Interviewer: What chemical problem does this target, a nucleotidyltransferase family protein from Chloroflexota, pose for a binder?

Designer: The site is a largely helical surface where alanines and a tyrosine lie among charged side chains. A binder has to cover the nonpolar parts while accommodating polar groups that are otherwise content in water. All structures and binding outcomes here are computed predictions, not measurements.

Interviewer: The target sequence is: MTKPEPPARVAAVVLAAGESSRMGEPKALLAWPPSPWPHATLLSHAVLSALEAGYAPVVVVLGHDAETLRPYVPPGESVRVVVNARYAEGRATSIACGIAALEGEAIDGVLVSSVDQPRSAELLRTLREAWEAARPRPPLAAPTYGGKTGHPPLFDAALLPELLRVSEERQGLREVTARHYAERLAVPSEDALATLNVNTPEDYERALRLAGAE

The starting minibinder is: MSVSERKKEVLRENYALFERQRAAFRRAAPGMPAEERDRRELELWDAFFGLLDELFARVEEEGRQ

Predicted starting complex, target first:
């Protein structure tokens, strides 16, 4: 039997640093799925789905509501919490904060995700496996649905210096993505959530229906 | 020219045009509420990536013969 190459180590950065509330409650604490268990939230789902899909370490970036949100971050040896003190300067500082927390890690790639983008572990696993298997390994991969590119993106570790330098003037990840878009791996998904963000109560109800499958 | 090289060419040409479009938008935006400005700039990005997805699909189709 031929000896396989070691599997790629792919970290995840989960962005949860911004102010986003509905009637005084952080959006990150919306139930996902609906449950009497108070720790079943968009935040816990983002962490647990990434872990289940084989991403490690998972770096959770908190900011505005850090004290309120921290008890809802699932514990684990592969889970880290960092607090971005500069969250008010914009989302780009949270991305850079999360990437900086990976300094010194022997990782091959990094997923950059957000709590308002609930994705199944299956989607995240398919994305990681497709990226890991591709030759040559692409600088980035993203899921697609219906021919449209979705989230989250997975970046090769060679792009970490670019991710550390993202700025609000350049709209954060979009400039990095654009620079490498010709070489991106499009990973087809049957999951309509691949292109959905949860911004409004209507978005949340739609996302629940899509996740529950009728 | 390979599919990969054609995609890079398409990206270079369209990114240059997109950046000029963004610069023109930003010059015209003073006095626009910050929330509206940010929303419209995100719409420009969404349209740009959507255009690239369409053009790349065409490049791939042509490469298959």
């Amino acid at each position: 039997m031929t000896k396989p190459e070691p599997p790629a180590r792919v970290a995840a950065v989960v962005l949860a640093a911004g102010e986003s509330s509905r009637m005084g409650e952080p959006k990150a604490l919306l139930a996902w799925p609906p449950s009497p268990w108070p720790h079943a939230t968009l935040l816990s789902h983002a962490v647990l789905s990434a872990l289940e899909a084989g991403y490690a370490p998972v770096v959770v970036v908190l900011g505005h509501d850090a004290e309120t949100l921290r008890p809802y971050v699932p514990p684990g040896e592969s889970v880290r919490v960092v607090v971005n003190a500069r969250y008010a300067e914009g989302r780009a500082t949270s991305i850079a904060c999360g990437i900086a927390a990976l300094e010194g890690e022997a990782i091959d790639g990094v997923l950059v995700s957000s709590v308002d983008q609930p994705r199944s572990a299956e989607l995240l696993r398919t994305l990681r496996e497709a990226w890991e298997a591709a030759r040559p390994r692409p600088p980035l991969a993203a899921p697609t649905y219906g021919g449209k590119t979705g989230h989250p993106p997975l970046f090769d570790a060679a792009l970490l210096p670019e991710l550390l330098r993202v700025s609000e003037e350049r709209q954060g990840l979009r400039e990095v993505t654009a620079r490498h878009y010709a070489e991106r791996l499009a990973v087809p998904s049957e999951d309509a959530l691949a292109t959905l963000n949860v911004n409004t109560p209507e978005d949340y109800e739609r996302a629940l229906r899509l996740a529950g499958a009728e | 020219m390979s599919v990969s090289e054609r995609k890079k060419e398409v990206l270079r040409e369209n990114y240059a045009l997109f950046e000029r479009q963004r610069a023109a938008f930003r010059r015209a935006a003073p006095g626009m509420p910050a929330e509206e400005r940010d929303r419209r700039e995100l719409e420009l990005w969404d349209a740009f990536f959507g255009l690239l997805d369409e053009l790349f699909a065409r490049v791939e189709e042509e490469g298959r013969q």

How do they meet?

Designer: Through two binder helices. The second lays W45, F49, L52 and F56 along the target's surface from R174 to A182, while the first adds contacts from K7, K8, L11, Y15, R22 and R26. Each mutant is built on and compared with the working design, meaning the best so far.

Interviewer: What does Y15F do to the predicted strength of the complex?

Designer: Nothing notable. Either ring on the first helix rests against the target's A178, which suggests that the hydroxyl adds little. The working design keeps tyrosine.

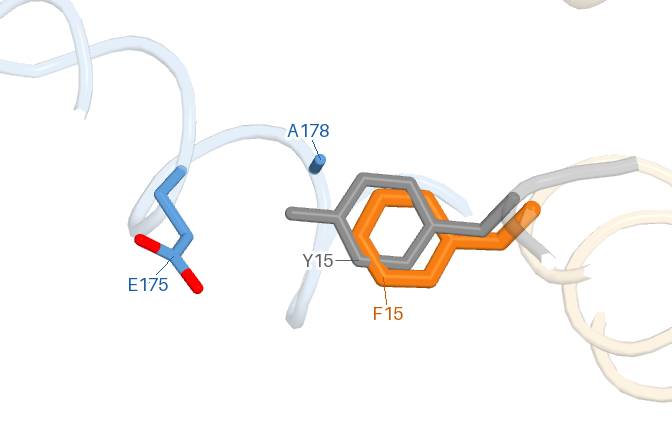
Y15F near the target's E175 and A178, with the old side chain gray, the new one orange and target residues blue. Dashes in these pictures mark polar contacts in a single prediction; only those that persist from model to model count as bonds in the text.

Interviewer: Could D53W give the binder a tighter hold?

Designer: No, a far looser one is predicted. On the second helix, D53 hydrogen-bonds to the target's T149 and Y181 and forms a salt bridge with its R184. Tryptophan is bulky and uncharged, so it probably cannot fill that polar role. The mutant has no reliable placement on the target, and D53 stays.

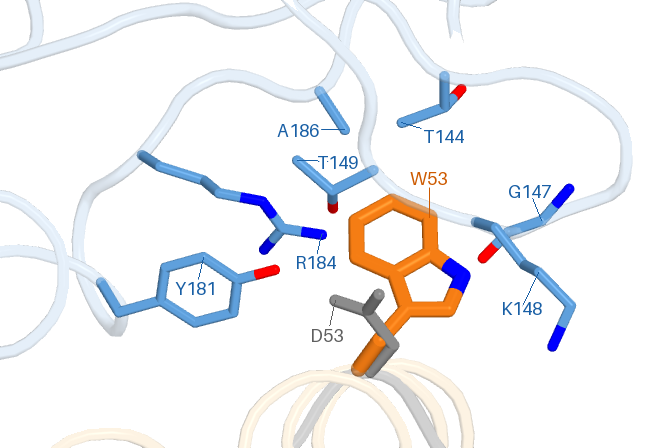
D53W laid onto the earlier pose, near target residues including T149, Y181 and R184.

Interviewer: Any binding penalty from F49T/F56D?

Designer: Yes, a large predicted penalty. These second-helix rings cover the target's R174, T177, A178, Y181 and A182 between them. With small polar replacements, the binder adopts another pose, where T49 only grazes the target's H39 and D56 its Y72. Lost hydrophobic cover is the likely cause, though neither swap can be blamed individually.

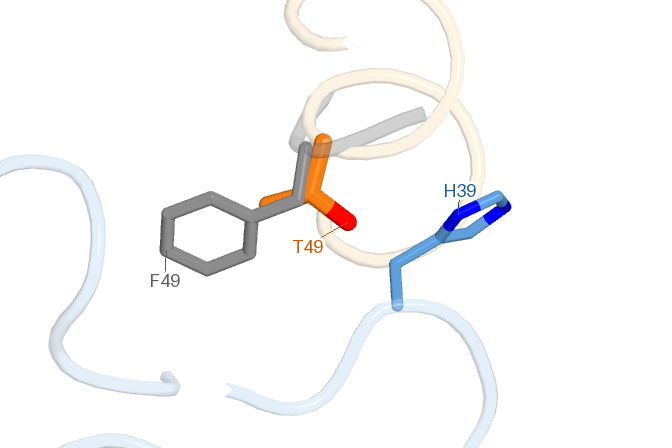
F49T near the target's H39, with the old binder laid onto the new pose.

Interviewer: How does G50D affect the strength of the complex?

Designer: It strengthens it in the prediction, and joins the working design. Glycine makes no lasting contact from this second-helix position, whereas aspartate just reaches the target's K148. Opposite charges may help, as may replacing a flexible glycine within a helix. The contacts alone hardly explain the gain, especially as the binder's R22 loses its hydrogen bond to the target's E169 backbone.

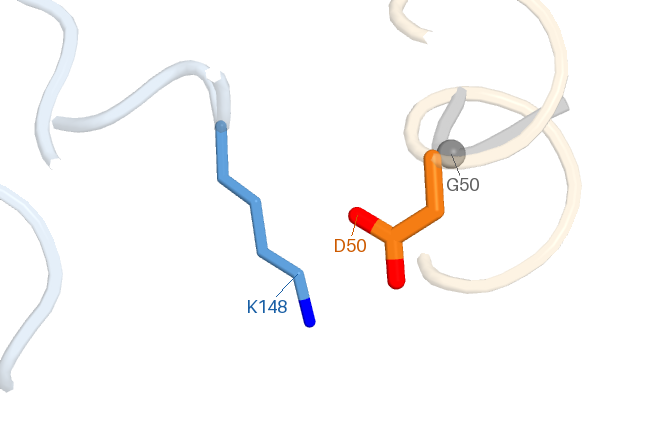
G50D beside the target's K148.

Interviewer: Might R26Q/F49Y tighten the grip?

Designer: No, the modelled grip loosens. Y49 keeps the ring's contacts and adds hydrogen bonds to the target's backbone at R174 and A178. Q26, however, loses arginine's hydrogen bond to the target's E169 backbone and finds no steady partner. Either swap could be responsible, and neither is kept.

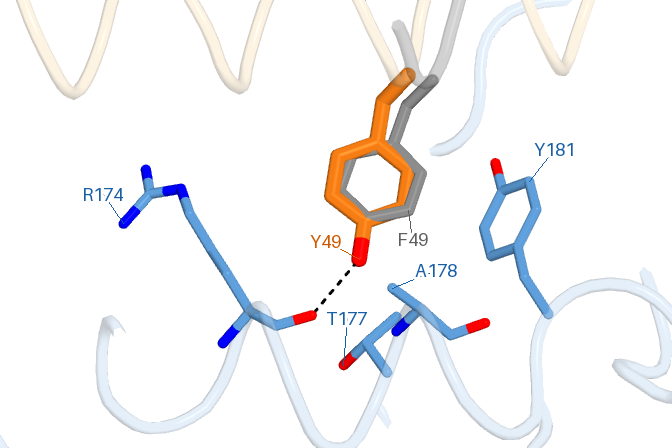
F49Y against the target's R174, T177, A178 and Y181.

Interviewer: Is there a cost to E41K?

Designer: Yes, predicted binding suffers. Both side chains merely brush the target's Q171 from the second helix. The binder's D50 gains a salt bridge to K148, but its R26 loses the E169 hydrogen bond and its L42 leaves R174. A positive charge may sit poorly near that target arginine, so E41 remains.

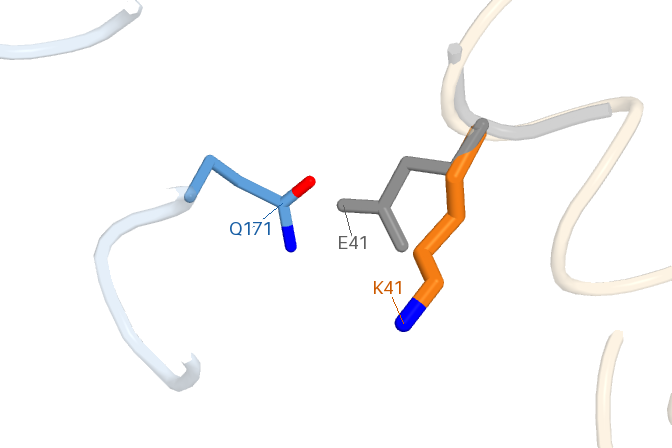
E41K beside the target's Q171.

Interviewer: What happens to the complex with D50R?

Designer: It is predicted to weaken. Aspartate's light touch on the target's K148 disappears, and arginine makes no stable contact, although the binder's R22 regains its bond to E169. Repulsion from the lysine is a plausible reason. We keep D50.

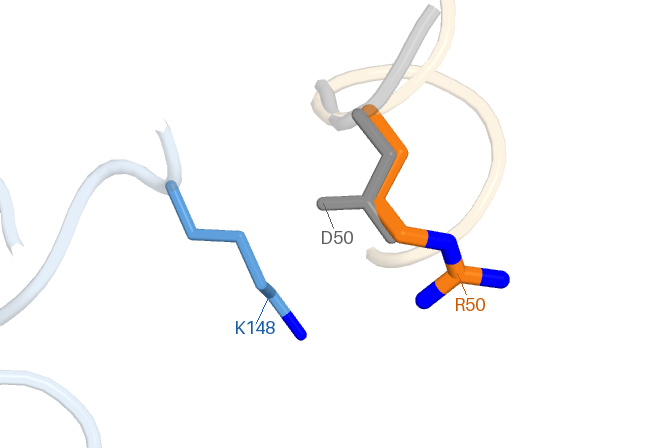
D50R near the target's K148.

Interviewer: Could K8R/L42F secure a firmer hold?

Designer: No, the computed hold is looser. On the first helix, R8 reproduces lysine's contact with the target's A182 and salt bridge with E183. On the second, F42 lies against the target's R174 as leucine does, and also reaches Q171. These contacts do not explain the decline, and both swaps are dropped.

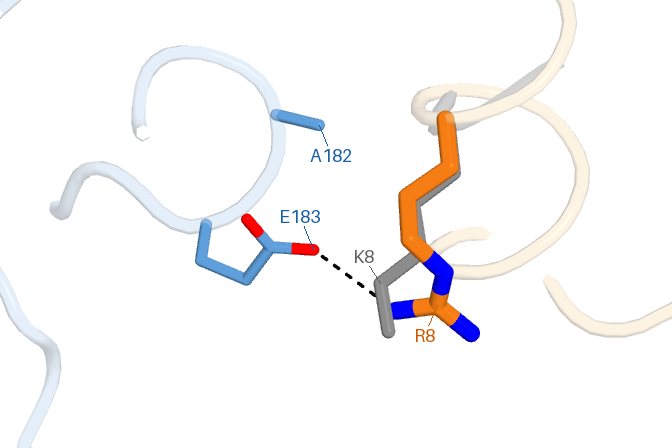
K8R beside the target's A182 and E183.

Interviewer: Does L42D carry a binding penalty?

Designer: None; the prediction is a bonus, and this mutant becomes the working design. Leucine only leans on the target's R174. Aspartate keeps that contact and adds a salt bridge, plus a hydrogen bond from its own backbone. Elsewhere, the binder's R22 pairs with the target's E175, W45 settles against E175, and R26 bonds to the E168 backbone. Answering the arginine's charge seems to seat this whole region better.

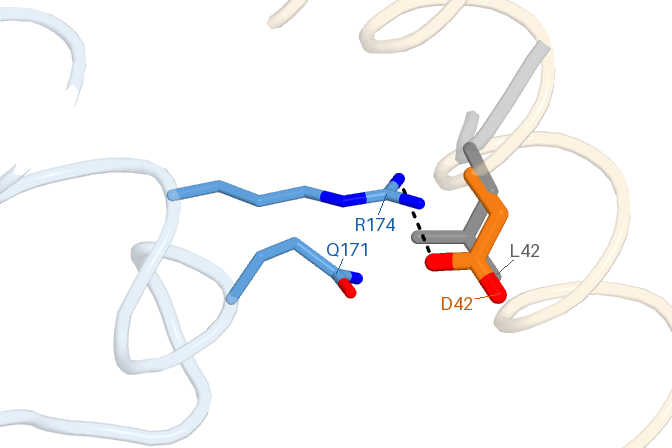
L42D beside the target's Q171 and R174.

Interviewer: And what does D42E do to the strength?

Designer: Little, as modelled. The longer glutamate keeps the salt bridge to the target's R174, though not the packing or backbone hydrogen bond. Charge appears to matter more than length, and D42 stays.

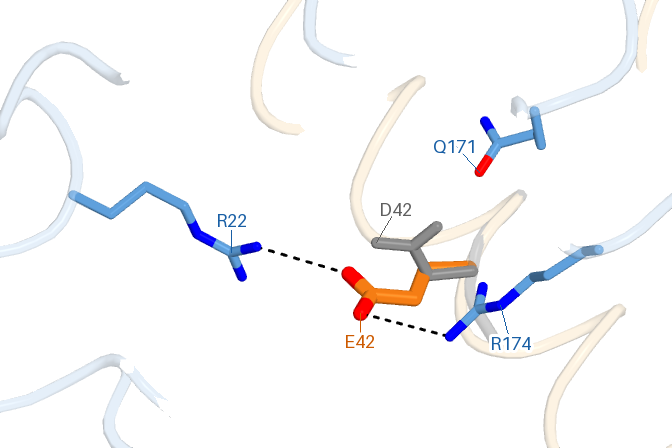
D42E near the target's own R22, Q171 and R174.

Interviewer: Could the binder hold more tightly with L11N/R22L?

Designer: Yes, a tighter hold is predicted, and both first-helix swaps are carried forward. L11 only skims the target by this stage, whereas N11 hydrogen-bonds to its backbone at A178, Y181 and A182. A small amide is well suited to exposed backbone groups. L22 gives up arginine's salt bridge with the target's E175, but the binder's R26 takes it over, and its E19 no longer sits close to that like charge.

The binder's E41 also pairs with R174 and its Y15 reaches R179, while K7 and K8 ease away from A182. The credit cannot be divided between the swaps.

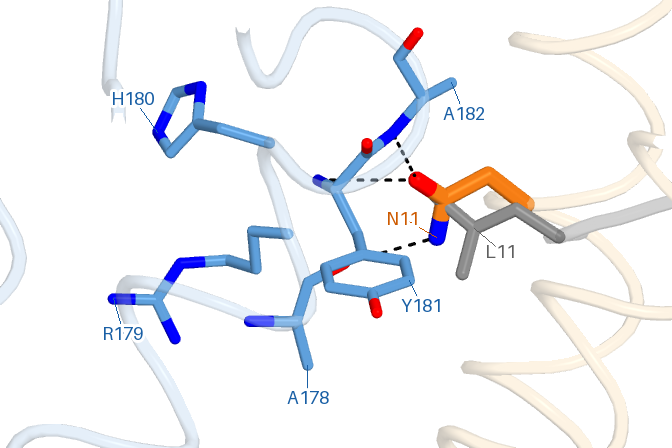
L11N beside the target's A178, R179, H180, Y181 and A182.

Interviewer: Any penalty from K7Q/E41L?

Designer: Yes, a computed penalty, so neither is adopted. Q7, like lysine, scarcely meets the target's A182. L41 trades the salt bridge with R174 for contact with Q171, and the binder's R26 and W45 both lose the target's E175. Removing the acid is the likelier cause, though this pair does not isolate it.

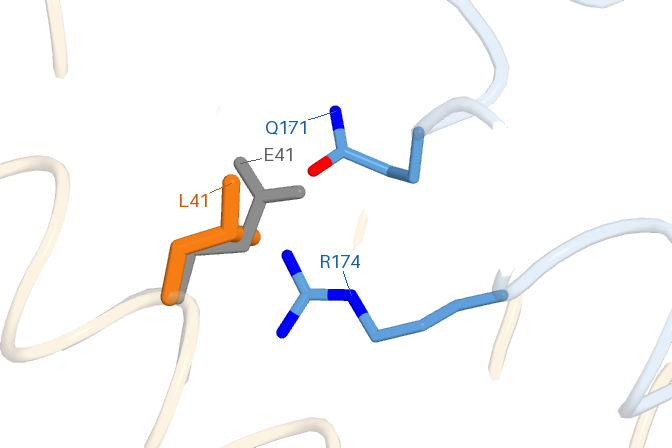
E41L near the target's Q171 and R174.

Interviewer: How strong is the complex after the reversion D42L?

Designer: Weaker, by prediction. Leucine makes only glancing contact with the target's R174, and the salt bridge is gone. The binder's E41 loses R174 too, R26 loses E175, and W45 shifts from E175 toward Q171. D42 appears to support its neighbors' contacts, and it is retained.

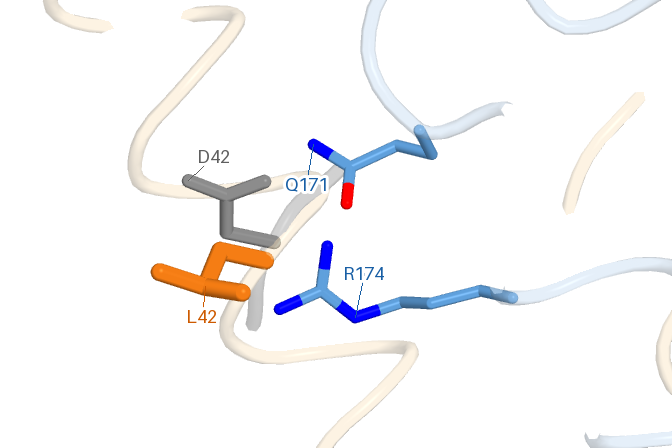
D42L near the target's Q171 and R174.

Interviewer: Does D50Q offer a tighter hold?

Designer: No, the expected hold stays similar. In the working design, D50 now forms a salt bridge with the target's K148, while glutamine has no consistent contact. That bridge therefore seems dispensable, and the earlier gain may owe something to simply replacing glycine. Aspartate stays.

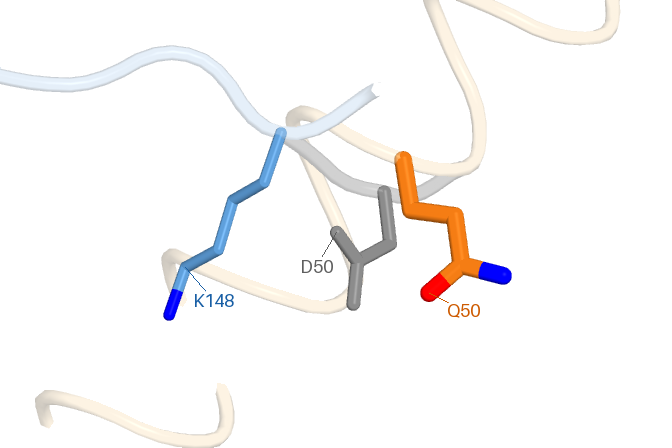
D50Q near the target's K148.

Interviewer: Is there a price for F49L?

Designer: Yes, predicted binding drops. Phenylalanine spans the target's T177, A178 and Y181, but leucine reaches only Y181. The binder's R26 and W45 also lose E175, and its E41 loses R174. Hydrophobicity alone seems insufficient without the ring's breadth, so F49 is kept.

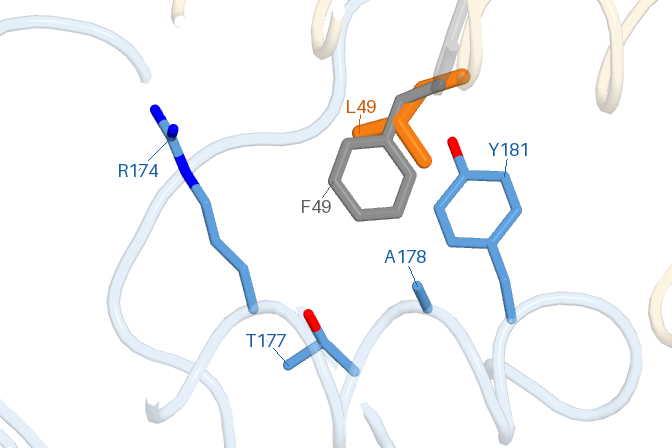
F49L against the target's R174, T177, A178 and Y181.

Interviewer: Which design comes out best overall?

Designer: The one carrying L11N/R22L/L42D/G50D. Its modelled interface is confident, and it is predicted to bind far better than the starting design.

Its sequence is: MSVSERKKEVNRENYALFERQLAAFRRAAPGMPAEERDRREDELWDAFFDLLDELFARVEEEGRQ

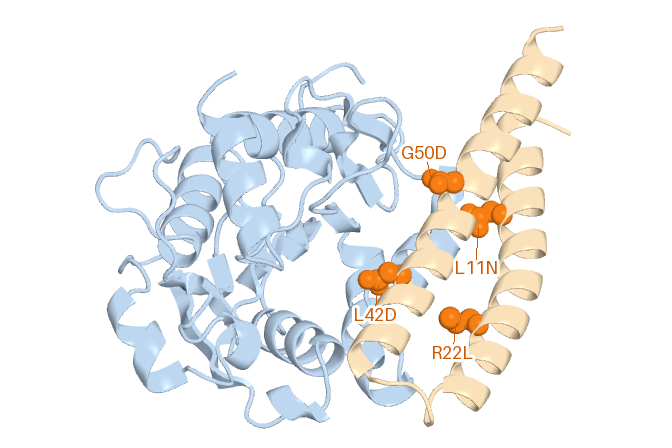
The final complex, with the target pale blue, the binder pale orange and the changed side chains as orange spheres.

Interviewer: So what does this target want from a binder?

Designer: The predictions favor a hydrophobic center with matched polar edges. The binder's W45, F49, L52 and F56 cover the target's surface around A178 and Y181, with a ring preferred at 49. Position 15 takes tyrosine or phenylalanine.

Around that center, they favor acids at binder positions 41 and 42 facing the target's R174, with either length serving at 42, and aspartate at 53 for Y181 and R184. The binder's R26 and K8 meet the target's E175 and E183. N11 bonds to the target's backbone, though its benefit is seen only together with L22. Position 50 accepts aspartate or glutamine.

They argue against positive charge at binder positions 41 or 50, leucine at 42, tryptophan at 53, and replacing the central rings with smaller side chains.